Changes at a nanobody interface with a Drosophila MD-2-related lipid-recognition protein

The most distinctive residue of this site is a tryptophan held on a strand between a glutamate and a lysine: a broad aromatic surface flanked by opposite charges. It belongs to the MD-2-related lipid-recognition domain-containing protein of Drosophila, and the binder is a nanobody. Everything said here about structure and binding comes from computer prediction, not from experiment.

Target sequence: MRLPFAILLLVTSALAADVSRFTNIECESLDPSRLTFQQCNLKMLGRGIVGLNIYATLINKPWDNAKVSISLWRKFNGYHPFLVNSTFDLCKLMAKPTQKMSFATIFMSYMLETSNLNHSCPYENEIIVRNMIFKEEYMKFAPLPHGHYKFQFMAATDNEWKAIINAHILHLSS
Starting nanobody sequence: QVQLQESGGGLVQPGGSLRLSCAASGTISSSKLLGWYRQAPGKERELVASIYNDGSTKYAESVEGRFTISRDNVKNTLYLQMNSLKPEDTAMYYCRDVNRMSWGQGTQVTVSS

Structure prediction before any mutation:
């Protein structure tokens, strides 16, 4: 005797969902004379939602030029590069905002909305990211396998890298 | 698994030279920042030299002009040429892949008569 086909379809439909969330964050200053981190943590916002929070102090000279690197790494036995590796001039981007073009650009766009970076250079005094949440809709356009990943951000000024941020995520695909 | 393994350390007299090597078990061409660090007993680990993917380099003031960092992406190896060694250079030397957050196990350099 078989279960009704409609019941089986309902059960399988209820299980079909991609789920991603931040699991860890690490921030390192590569030049403490120019940049220090005052806050670098995850905050539970309820119902399994995790917000990413960063507070960095910019010391001495304002950043009138800025280069950003965004890369995605997948964890097996150690981290390996995976799909995304983009480096761009942040000051040019913010002076002449463009439409969304890539996974890295889309992710950067969301980060700017949750931060005080949403203005033209220069950047001075502080960088603040408040309760940035990993949005599930990004996964609908990027078919990632199940696993642990990290997004790595590096920021440079005067052609020298000053910061590296590792945002770790767990991705469960349907 | 990507692993880093240093070699080339040892005992040397003041004014001598050593060449450290750091062999990676995987590709290093995807890394934007590689470096050599050192740690003397009772002190914090400090940056000695960095090399970027565009070939530019940065050195600690204490070693500038005496040490040279280089990389070979074909052999997946990072090098540190150390000349005019001083007793103050005595330390455990570590290579690092900053992007992968990987450290080698270290190689001891001892400068004494």
């Amino acid at each position: 005797m078989r279960l009704p086909f409609a019941i089986l379809l309902l059960v399988t439909s209820a299980l079909a969902a991609d789920v991603s969330r931040f699991t860890n964050i690490e921030c390192e200053s590569l030049d403490p004379s120019r940049l220090t981190f005052q806050q670098c943590n995850l905050k539970m916002l309820g119902r399994g939602i995790v917000g990413l929070n960063i507070y960095a102090t910019l010391i001495n000279k304002p950043w009138d030029n800025a280069k950003v690197s965004i890369s995605l790494w997948r964890k097996f036995n150690g981290y390996h590069p995976f799909l995304v590796n983009s480096t761009f001039d942040l000051c040019k981007l913010m002076a002449k905002p463009t439409q969304k073009m890539s996974f890295a650009t889309i992710f950067m766009s969301y980060m700017l909305e949750t931060s005080n970076l949403n203005h033209s250079c220069p950047y001075e005094n502080e960088i603040i990211v408040r309760n940035m949440i990993f949005k599930e809709e990004y996964m609908k356009f990027a078919p990632l396998p199940h696993g642990h990943y990290k997004f790595q951000f590096m920021a440079a000024t005067d052609n020298e890298w000053k910061a590296i941020i590792n945002a770790h995520i767990l991705h469960l695909s349907s | 698994q990507v692993q880093l393994q240093e070699s080339g350390g040892g005992l040397v007299q003041p004014g001598g030279s050593l060449r450290l090597s750091c062999a990676a078990s995987g590709t290093i061409s995807s890394s934007k920042l590689l470096g050599w660090y050192r740690q003397a007993p009772g002190k914090e680990r400090e940056l000695v030299a960095s090399i970027y993917n565009d070939g530019s380099t940065k050195y600690a003031e204490s070693v500038e002009g005496r040490f040279t960092i280089s990389r070979d992406n074909v052999k997946n190896t990072l090098y540190l040429q150390m000349n005019s060694l001083k007793p103050e250079d005595t330390a455990m030397y570590y290579c690092r892949d900053v992007n992968r957050m990987s450290w080698g196990q270290g190689t001891q350099v001892t400068v004494s008569s």

Residues are numbered sequentially along each chain, not by an antibody scheme. The tryptophan is target Trp161, between Glu160 and Lys162. In the starting model, CDR2 of the binder covers this stretch, with Tyr52 on Trp161 and Lys58 paired with Glu160. CDR1 places Lys32 by target Ser69 and Asn85, and Leu33 on Met154. In CDR3, Arg96 forms a salt bridge with Glu28, Val98 packs on Ile164, and Asn99 and Arg100 lie against Trp73. Each mutant below was built from the best design up to that point, the current lead.

1. The first mutant carried a single change in CDR2, Tyr52Asn, which put a small polar side chain in place of a large aromatic one. The tyrosine had packed on target Trp161. The substitution was predicted to enhance affinity for the target, and the mutant became the current lead. Asn52 replaced the aromatic packing with a hydrogen bond to Trp161, so a compact polar side chain probably suits this spot better than a large ring.

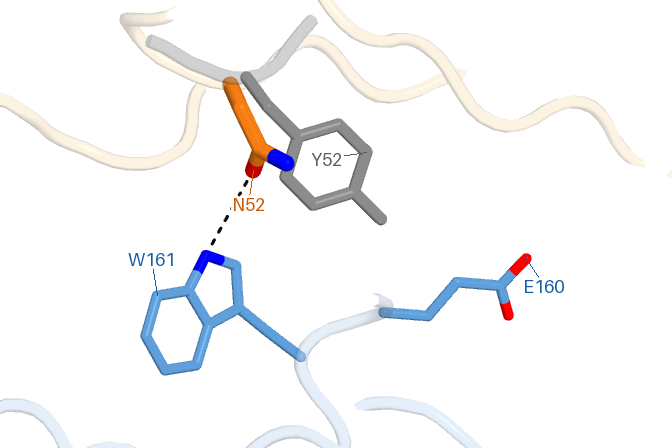
Close-up of Tyr52Asn near target Glu160 and Trp161, with the old side chain in gray, the new one in orange and the target's residues in blue. In every panel, a dashed line is a polar contact in that particular model; a bond that most other predictions lack is treated as absent in the text.

2. The next mutant combined Leu33Ile in CDR1 with Asn99Ser and Arg100Lys in CDR3. Leu33 had packed on target Leu30, Met154 and Trp161. Asn99 had packed on Trp73 and bonded to Gln152 through its side chain, and to Lys150 and Gln152 through its backbone. Arg100 had packed on Trp73. Due to the three changes, the interaction was predicted to be badly undermined, and the lead stayed as it was. Ile33 lost Leu30, Ser99 kept only its backbone bonds, and Lys100 stayed on Trp73, while Lys32 lost its bond to Ser69. The smaller contact area may have contributed, but the changes came together and cannot be ranked.

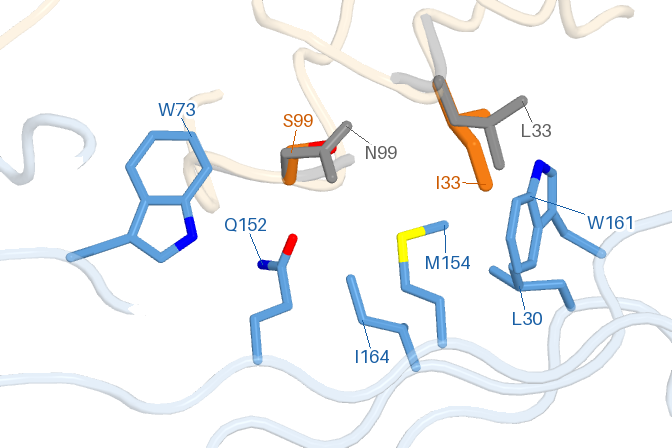
Close-up of Asn99Ser and Leu33Ile, with target Leu30, Trp73, Gln152, Met154, Trp161 and Ile164.

3. Val98Glu put an acid into CDR3, where the valine had packed on target Ile164. Should this change be made, recognition of the target was predicted to deteriorate sharply; the lead was kept. Glu98 still touched Ile164 and even gained a backbone hydrogen bond to Gln152, but it sat close to target Glu28. Repulsion between the two acids is the likely reason.

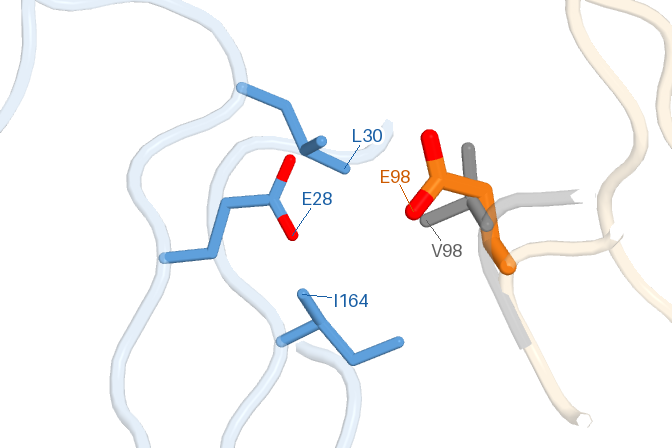
Close-up of Val98Glu, with target Glu28, Leu30 and Ile164.

4. Arg96Ser and Asn99Asp were then made together in CDR3. Arg96 had held target Glu28 in a salt bridge, and Asn99 had its contacts with Trp73, Lys150 and Gln152. The predicted binding outcome, with the current lead as the point of comparison, was a heavy loss, so the lead did not change. The model gave no reliable placement for either new side chain. Serine cannot pair with Glu28 as arginine does, which may matter, though the pair leaves each change's share unknown.

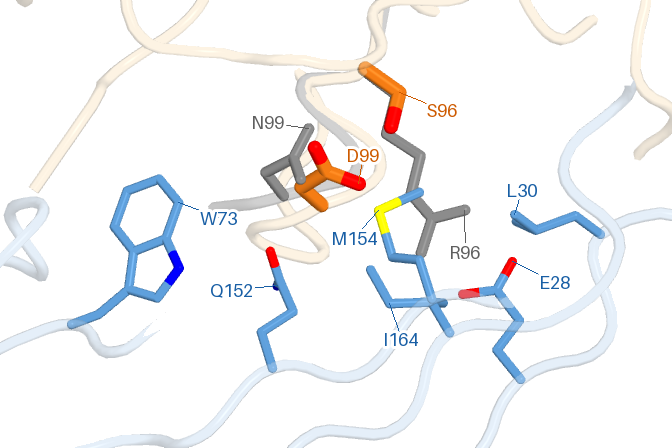
Close-up of Asn99Asp and Arg96Ser, the variant laid onto the earlier design's pose, with target Glu28, Leu30, Trp73, Gln152, Met154 and Ile164.

5. Ser30Phe altered a CDR1 residue that had made only marginal contact with target Trp73 and Pro81. Toward the target, this mutant was predicted to be much the weaker binder, and the lead remained. Phe30 found no lasting contact of its own, and the neighboring Lys32 lost its hydrogen bonds to Ser69 and Asn85 along with its packing on Ser69. The bulk of the phenylalanine probably disturbed the loop.

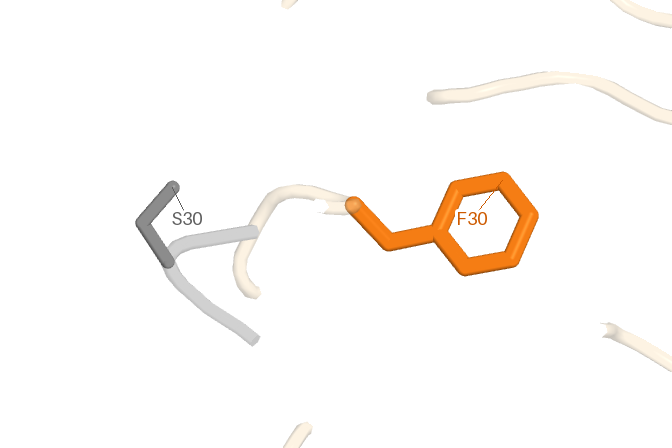
Close-up of Ser30Phe, the old binder laid onto the new pose, with no target residue close enough to be drawn.

6. Another CDR1 mutant joined Ser30Thr, Lys32Pro and Leu33Arg. Ser30 had little to lose. Lys32 had bonded to target Ser69 and Asn85 and packed on Ser69 and Met154, and Leu33 had packed on Leu30, Met154 and Trp161. The variant was predicted to bind far less strongly than the current lead, which was retained. None of the three new residues could be placed with confidence. A charged arginine where leucine had met mostly nonpolar surface is one plausible problem, but the three changes cannot be separated.

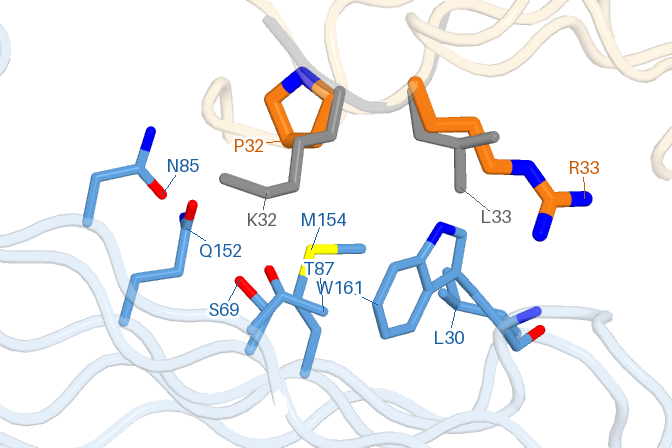
Close-up of Lys32Pro and Leu33Arg, the variant laid onto the earlier design's pose, with target Leu30, Ser69, Asn85, Thr87, Gln152, Met154 and Trp161.

7. Arg96Met changed the CDR3 arginine alone, the residue in a salt bridge with target Glu28. The substitution was predicted to reduce affinity for the target greatly, and the lead stood. No dependable position emerged for Met96. Methionine has no charge to offer Glu28, and losing that pairing is the likeliest cause.

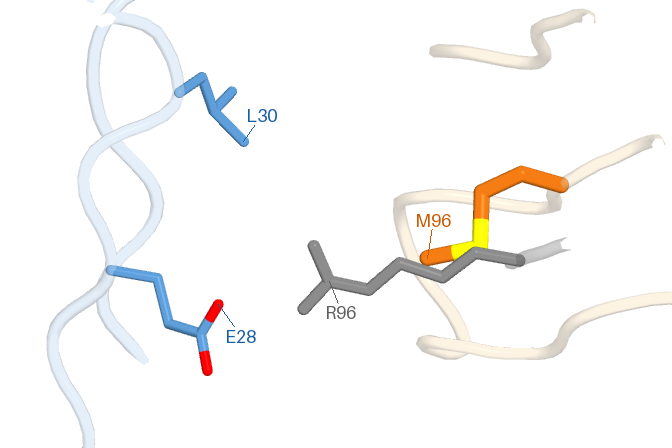
Close-up of Arg96Met, with target Glu28 and Leu30.

8. The following mutant brought together Ser30Gly, Asn52Tyr and Arg96Lys. Ser30 was marginal, Asn52 had its hydrogen bond to target Trp161, and Arg96 its salt bridge with Glu28. Asn52Tyr restored the starting residue. Due to these changes, the interaction was predicted to be severely undermined; the lead was untouched. All three new residues lacked a trustworthy placement. Lysine keeps the positive charge at 96, so charge alone does not account for the result, and the contacts do not show which change mattered.

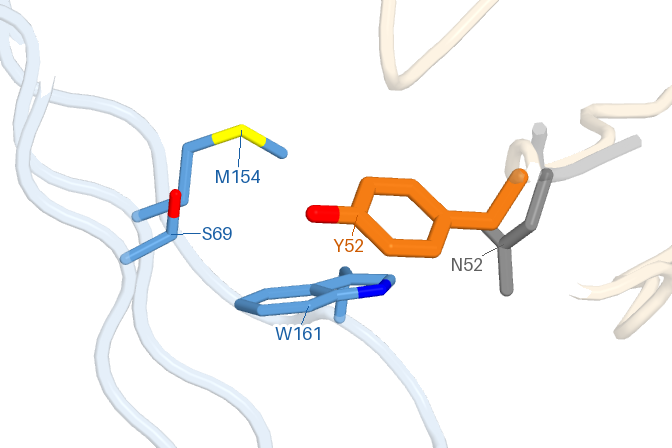
Close-up of Asn52Tyr, with target Ser69, Met154 and Trp161.

9. Arg100Lys was now made alone in CDR3, where the arginine had packed on target Trp73. Should this change be made, recognition of the target was predicted to continue essentially unaltered, and the lead kept its arginine. Lys100 packed on Trp73 too, so the two long, positively charged side chains appear interchangeable here. This change by itself therefore does not explain the loss in mutant 2.

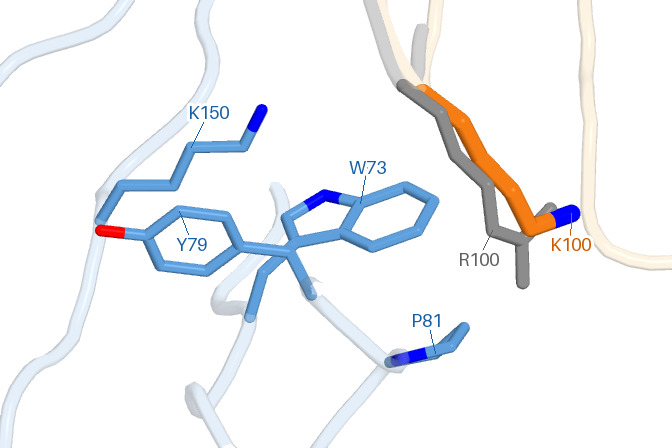
Close-up of Arg100Lys, with target Trp73, Tyr79, Pro81 and Lys150.

10. Lys32Leu in CDR1 was paired with Ser56Asn in CDR2. Lys32 had bonded to target Ser69 and Asn85 and packed on Ser69 and Met154; Ser56 had no lasting contact. The predicted binding outcome, set against the current lead, was a gain, and this mutant became the new lead. Leu32 packed on Met154 and Trp161, while the side chain of Asn56 bonded to the backbone of Asn159. Asn99 lost its backbone bond to Lys150. A nonpolar residue plausibly suits Met154 and Trp161, but the gain belongs to the pair.

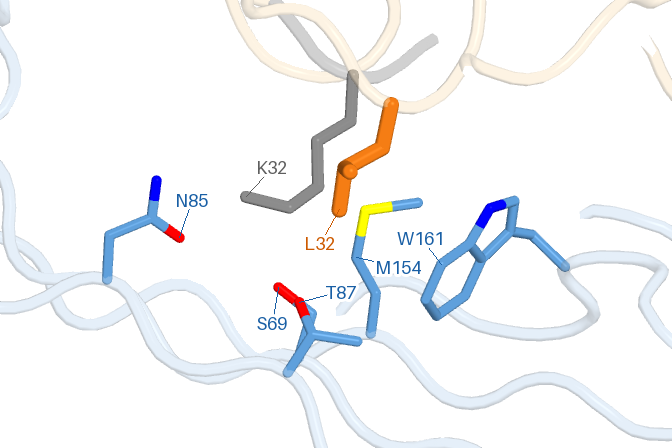
Close-up of Lys32Leu, with target Ser69, Asn85, Thr87, Met154 and Trp161.

11. Lys58Glu reversed a charge in CDR2. In the new lead, Lys58 formed a salt bridge with target Asp31 and packed on Glu160, despite lying near the like-charged Lys162. Toward the target, the mutant was predicted to be by far the weaker binder, and it was not carried forward. Glu58 still packed on Glu160, now acid against acid, and the Asp31 salt bridge was gone. New backbone bonds from Gln1 to target Asn77 and from Asn99 to target Lys150 did not compensate. Charge repulsion is the natural inference.

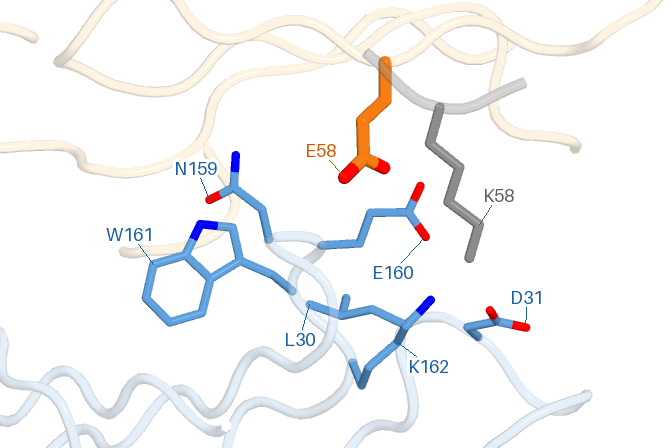
Close-up of Lys58Glu, with target Leu30, Asp31, Asn159, Glu160, Trp161 and Lys162.

12. Leu32His, Asn52Glu and Thr57Arg came together. Leu32 had packed on target Met154 and Trp161, the side chain of Asn52 now bonded to the backbone of Asn159, and Thr57 only grazed Glu160. The variant was predicted to bind much less strongly than the current lead, which held. His32 kept Trp161 but not Met154, Glu52 bonded to and packed on Trp161, and Arg57 settled on nothing. Asn56 lost its bond to Asn159, and Lys58 its salt bridge with Asp31. Lost polar contacts may underlie the result, with no single change to blame.

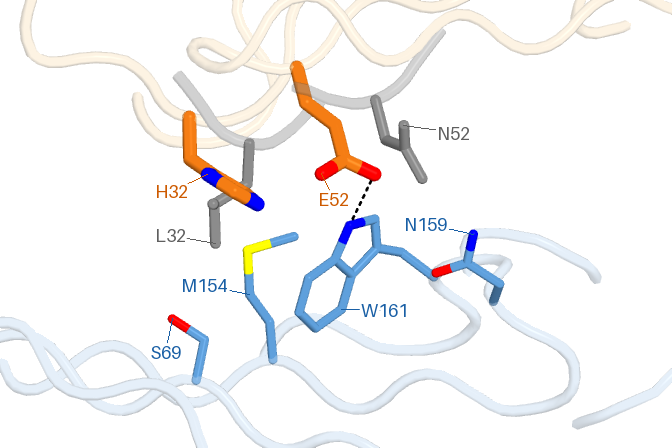
Close-up of Leu32His and Asn52Glu, with target Ser69, Met154, Asn159 and Trp161.

13. Asn52Met changed only the CDR2 asparagine that bonded to the backbone of target Asn159. The substitution was predicted to reduce affinity for the target greatly; the lead survived. Met52 packed on Trp161, but Asn56 lost its bond to Asn159 as well, and Leu32 its contact with Met154. Asn99 regained its backbone bond to Lys150. Methionine's side chain cannot replace asparagine's hydrogen bonding, which is probably the main cost.

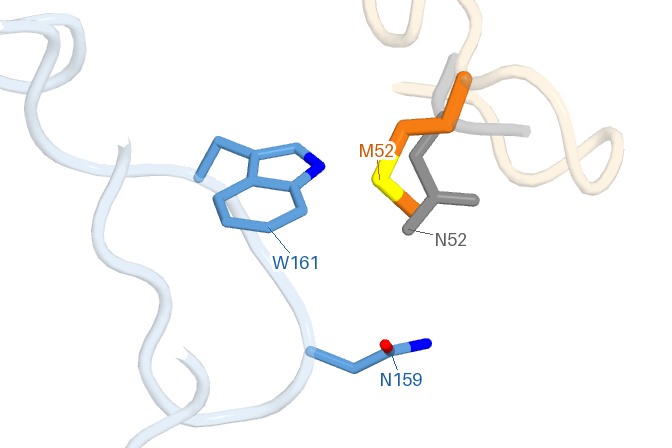
Close-up of Asn52Met, with target Asn159 and Trp161.

14. Leu32Tyr enlarged the CDR1 side chain that packed on target Met154 and Trp161. Due to this change, the interaction was predicted to be strongly undermined, leaving the lead in place. Tyr32 touched the same two residues, yet Leu33 lost Trp161, Asn56 its bond to Asn159, and Lys58 its packing on Glu160. Small gains appeared at target Asn77, Tyr79 and Lys150. The larger ring may have pushed its neighbors out of place.

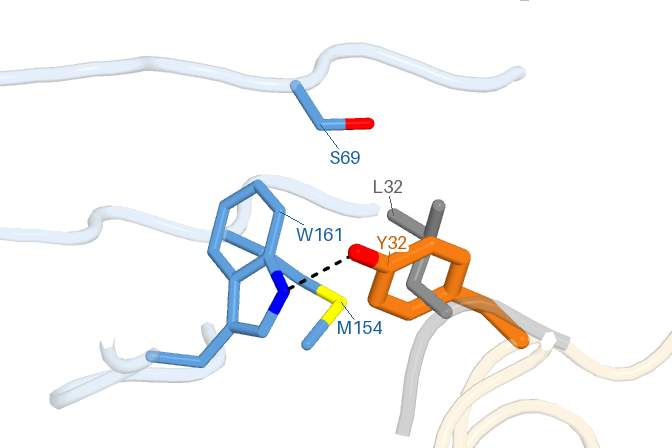
Close-up of Leu32Tyr, with target Ser69, Met154 and Trp161.

15. Asn99Pro replaced a CDR3 residue that packed on target Trp73 and bonded to Gln152 through both side chain and backbone. Should this change be made, recognition of the target was predicted to improve, and the mutant became the current lead. Pro99 gave up Trp73 and the side-chain bond, kept the backbone bond to Gln152, and packed on Met154. Its nonpolar surface is a reasonable match for that methionine.

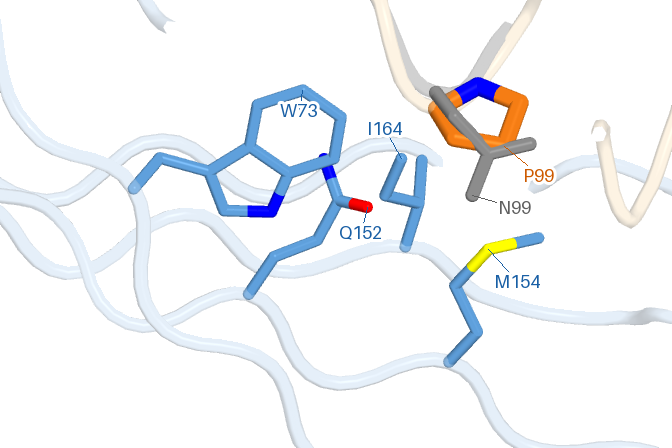
Close-up of Asn99Pro, with target Trp73, Gln152, Met154 and Ile164.

16. Asp54Lys in CDR2 was joined to Pro99Gln in CDR3. Asp54 had a hydrogen bond to target Asn159; Pro99 had its backbone bond to Gln152 and its packing on Met154. The predicted binding outcome, relative to the current lead, was a loss, though not among the largest, and the lead was kept. Gln99 held the proline's contacts and added Trp73 and a side-chain bond to Gln152. Lys54 found no stable partner, and Asn52 and Asn56 both lost Asn159. The damage thus clusters around Asn159, which hints at Asp54Lys without proving it.

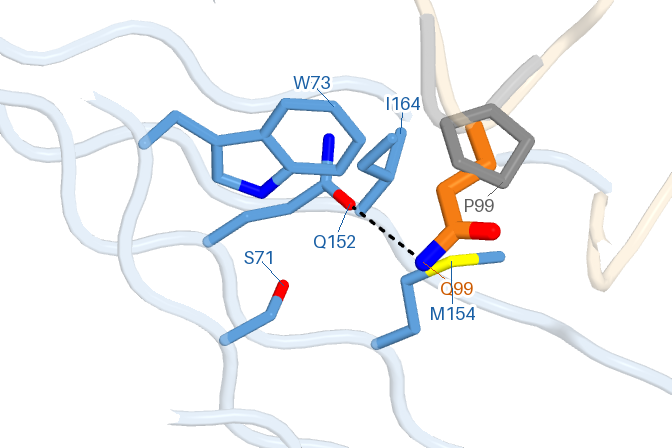
Close-up of Pro99Gln, with target Ser71, Trp73, Gln152, Met154 and Ile164.

17. Leu32Ser cut back the CDR1 leucine on target Met154 and Trp161. Toward the target, this mutant was predicted to be much the weaker binder, and the lead was unchanged. Ser32 made only fleeting contact with the same two residues. It is probably too small and too polar to cover them.

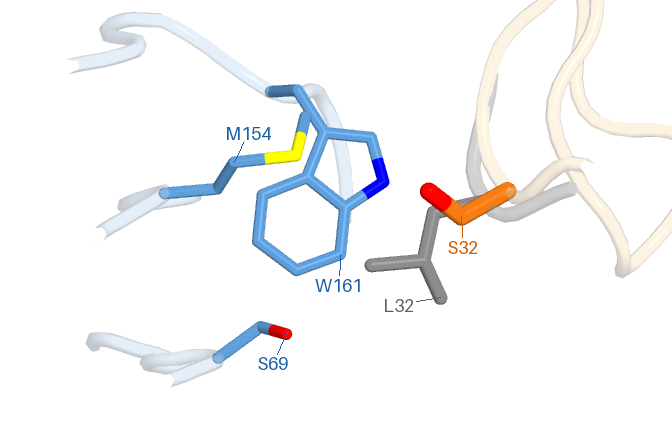
Close-up of Leu32Ser, with target Ser69, Met154 and Trp161.

18. Ser30Gly, Leu33Met and Lys58Arg were made together. Ser30 had no lasting contact, Leu33 packed on target Met154 and Trp161, and Lys58 paired with Asp31 and packed on Glu160, near Lys162. The variant was predicted to bind more strongly than the current lead and replaced it. Gly30 still touched nothing, and Met33 exchanged Met154 for Leu30 while keeping Trp161. Arg58 kept the Asp31 salt bridge, packed on Asp31 and Glu160, and its side chain bonded to the backbone of Leu30 and Trp161. Arginine's greater hydrogen-bonding capacity may explain much of this, but the three changes were not tested apart.

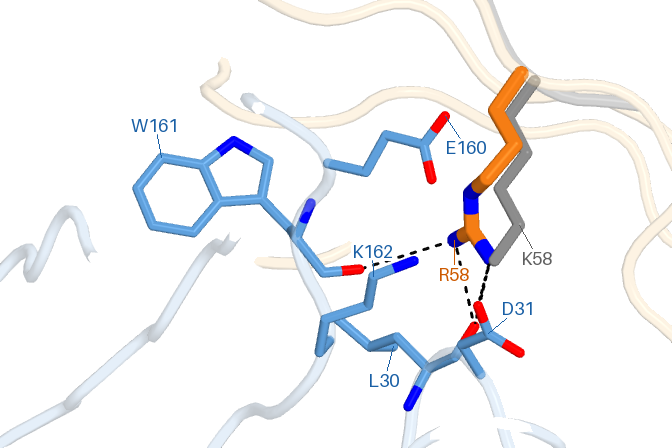
Close-up of Lys58Arg, with target Leu30, Asp31, Glu160, Trp161 and Lys162.

That last mutant was the best design of the run, and it was predicted to be far better than the starting nanobody. It differs from the start by Ser30Gly, Lys32Leu, Leu33Met, Tyr52Asn, Ser56Asn, Lys58Arg and Asn99Pro.

Final nanobody sequence: QVQLQESGGGLVQPGGSLRLSCAASGTISGSLMLGWYRQAPGKERELVASINNDGNTRYAESVEGRFTISRDNVKNTLYLQMNSLKPEDTAMYYCRDVPRMSWGQGTQVTVSS

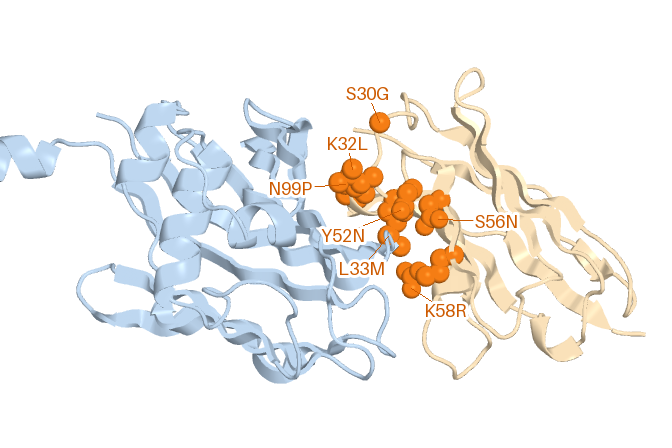
The whole final complex, with the target in pale blue, the binder in pale orange, and the side chains that differ from the start as orange spheres.

What this target wants from a binder

The predictions favor a binder that treats the Trp161 region as a mixed surface. Position 32 calls for a mid-sized nonpolar side chain on Met154 and Trp161: leucine did well, while serine and tyrosine, each tested alone, did badly. Position 33 also appears to want a nonpolar residue, although it was only ever changed in company.

Position 52 favors asparagine. Tyrosine was inferior at the start, and methionine failed on its own. Asparagine at 56 and aspartate at 54 complete a polar group around Asn159, with the caveat that neither was tested alone. Position 58 needs a positive charge facing Asp31 and Glu160; glutamate there was costly, and arginine may improve on lysine.

In CDR3, arginine at 96 opposite Glu28 is the feature to protect, since methionine alone was very damaging and no replacement succeeded, not even lysine within a combination. Position 98 should stay free of acids near Glu28. Proline at 99 was favored over asparagine, and position 100 accepts either arginine or lysine against Trp73. Position 30 makes little contact, but a bulky phenylalanine there is best avoided.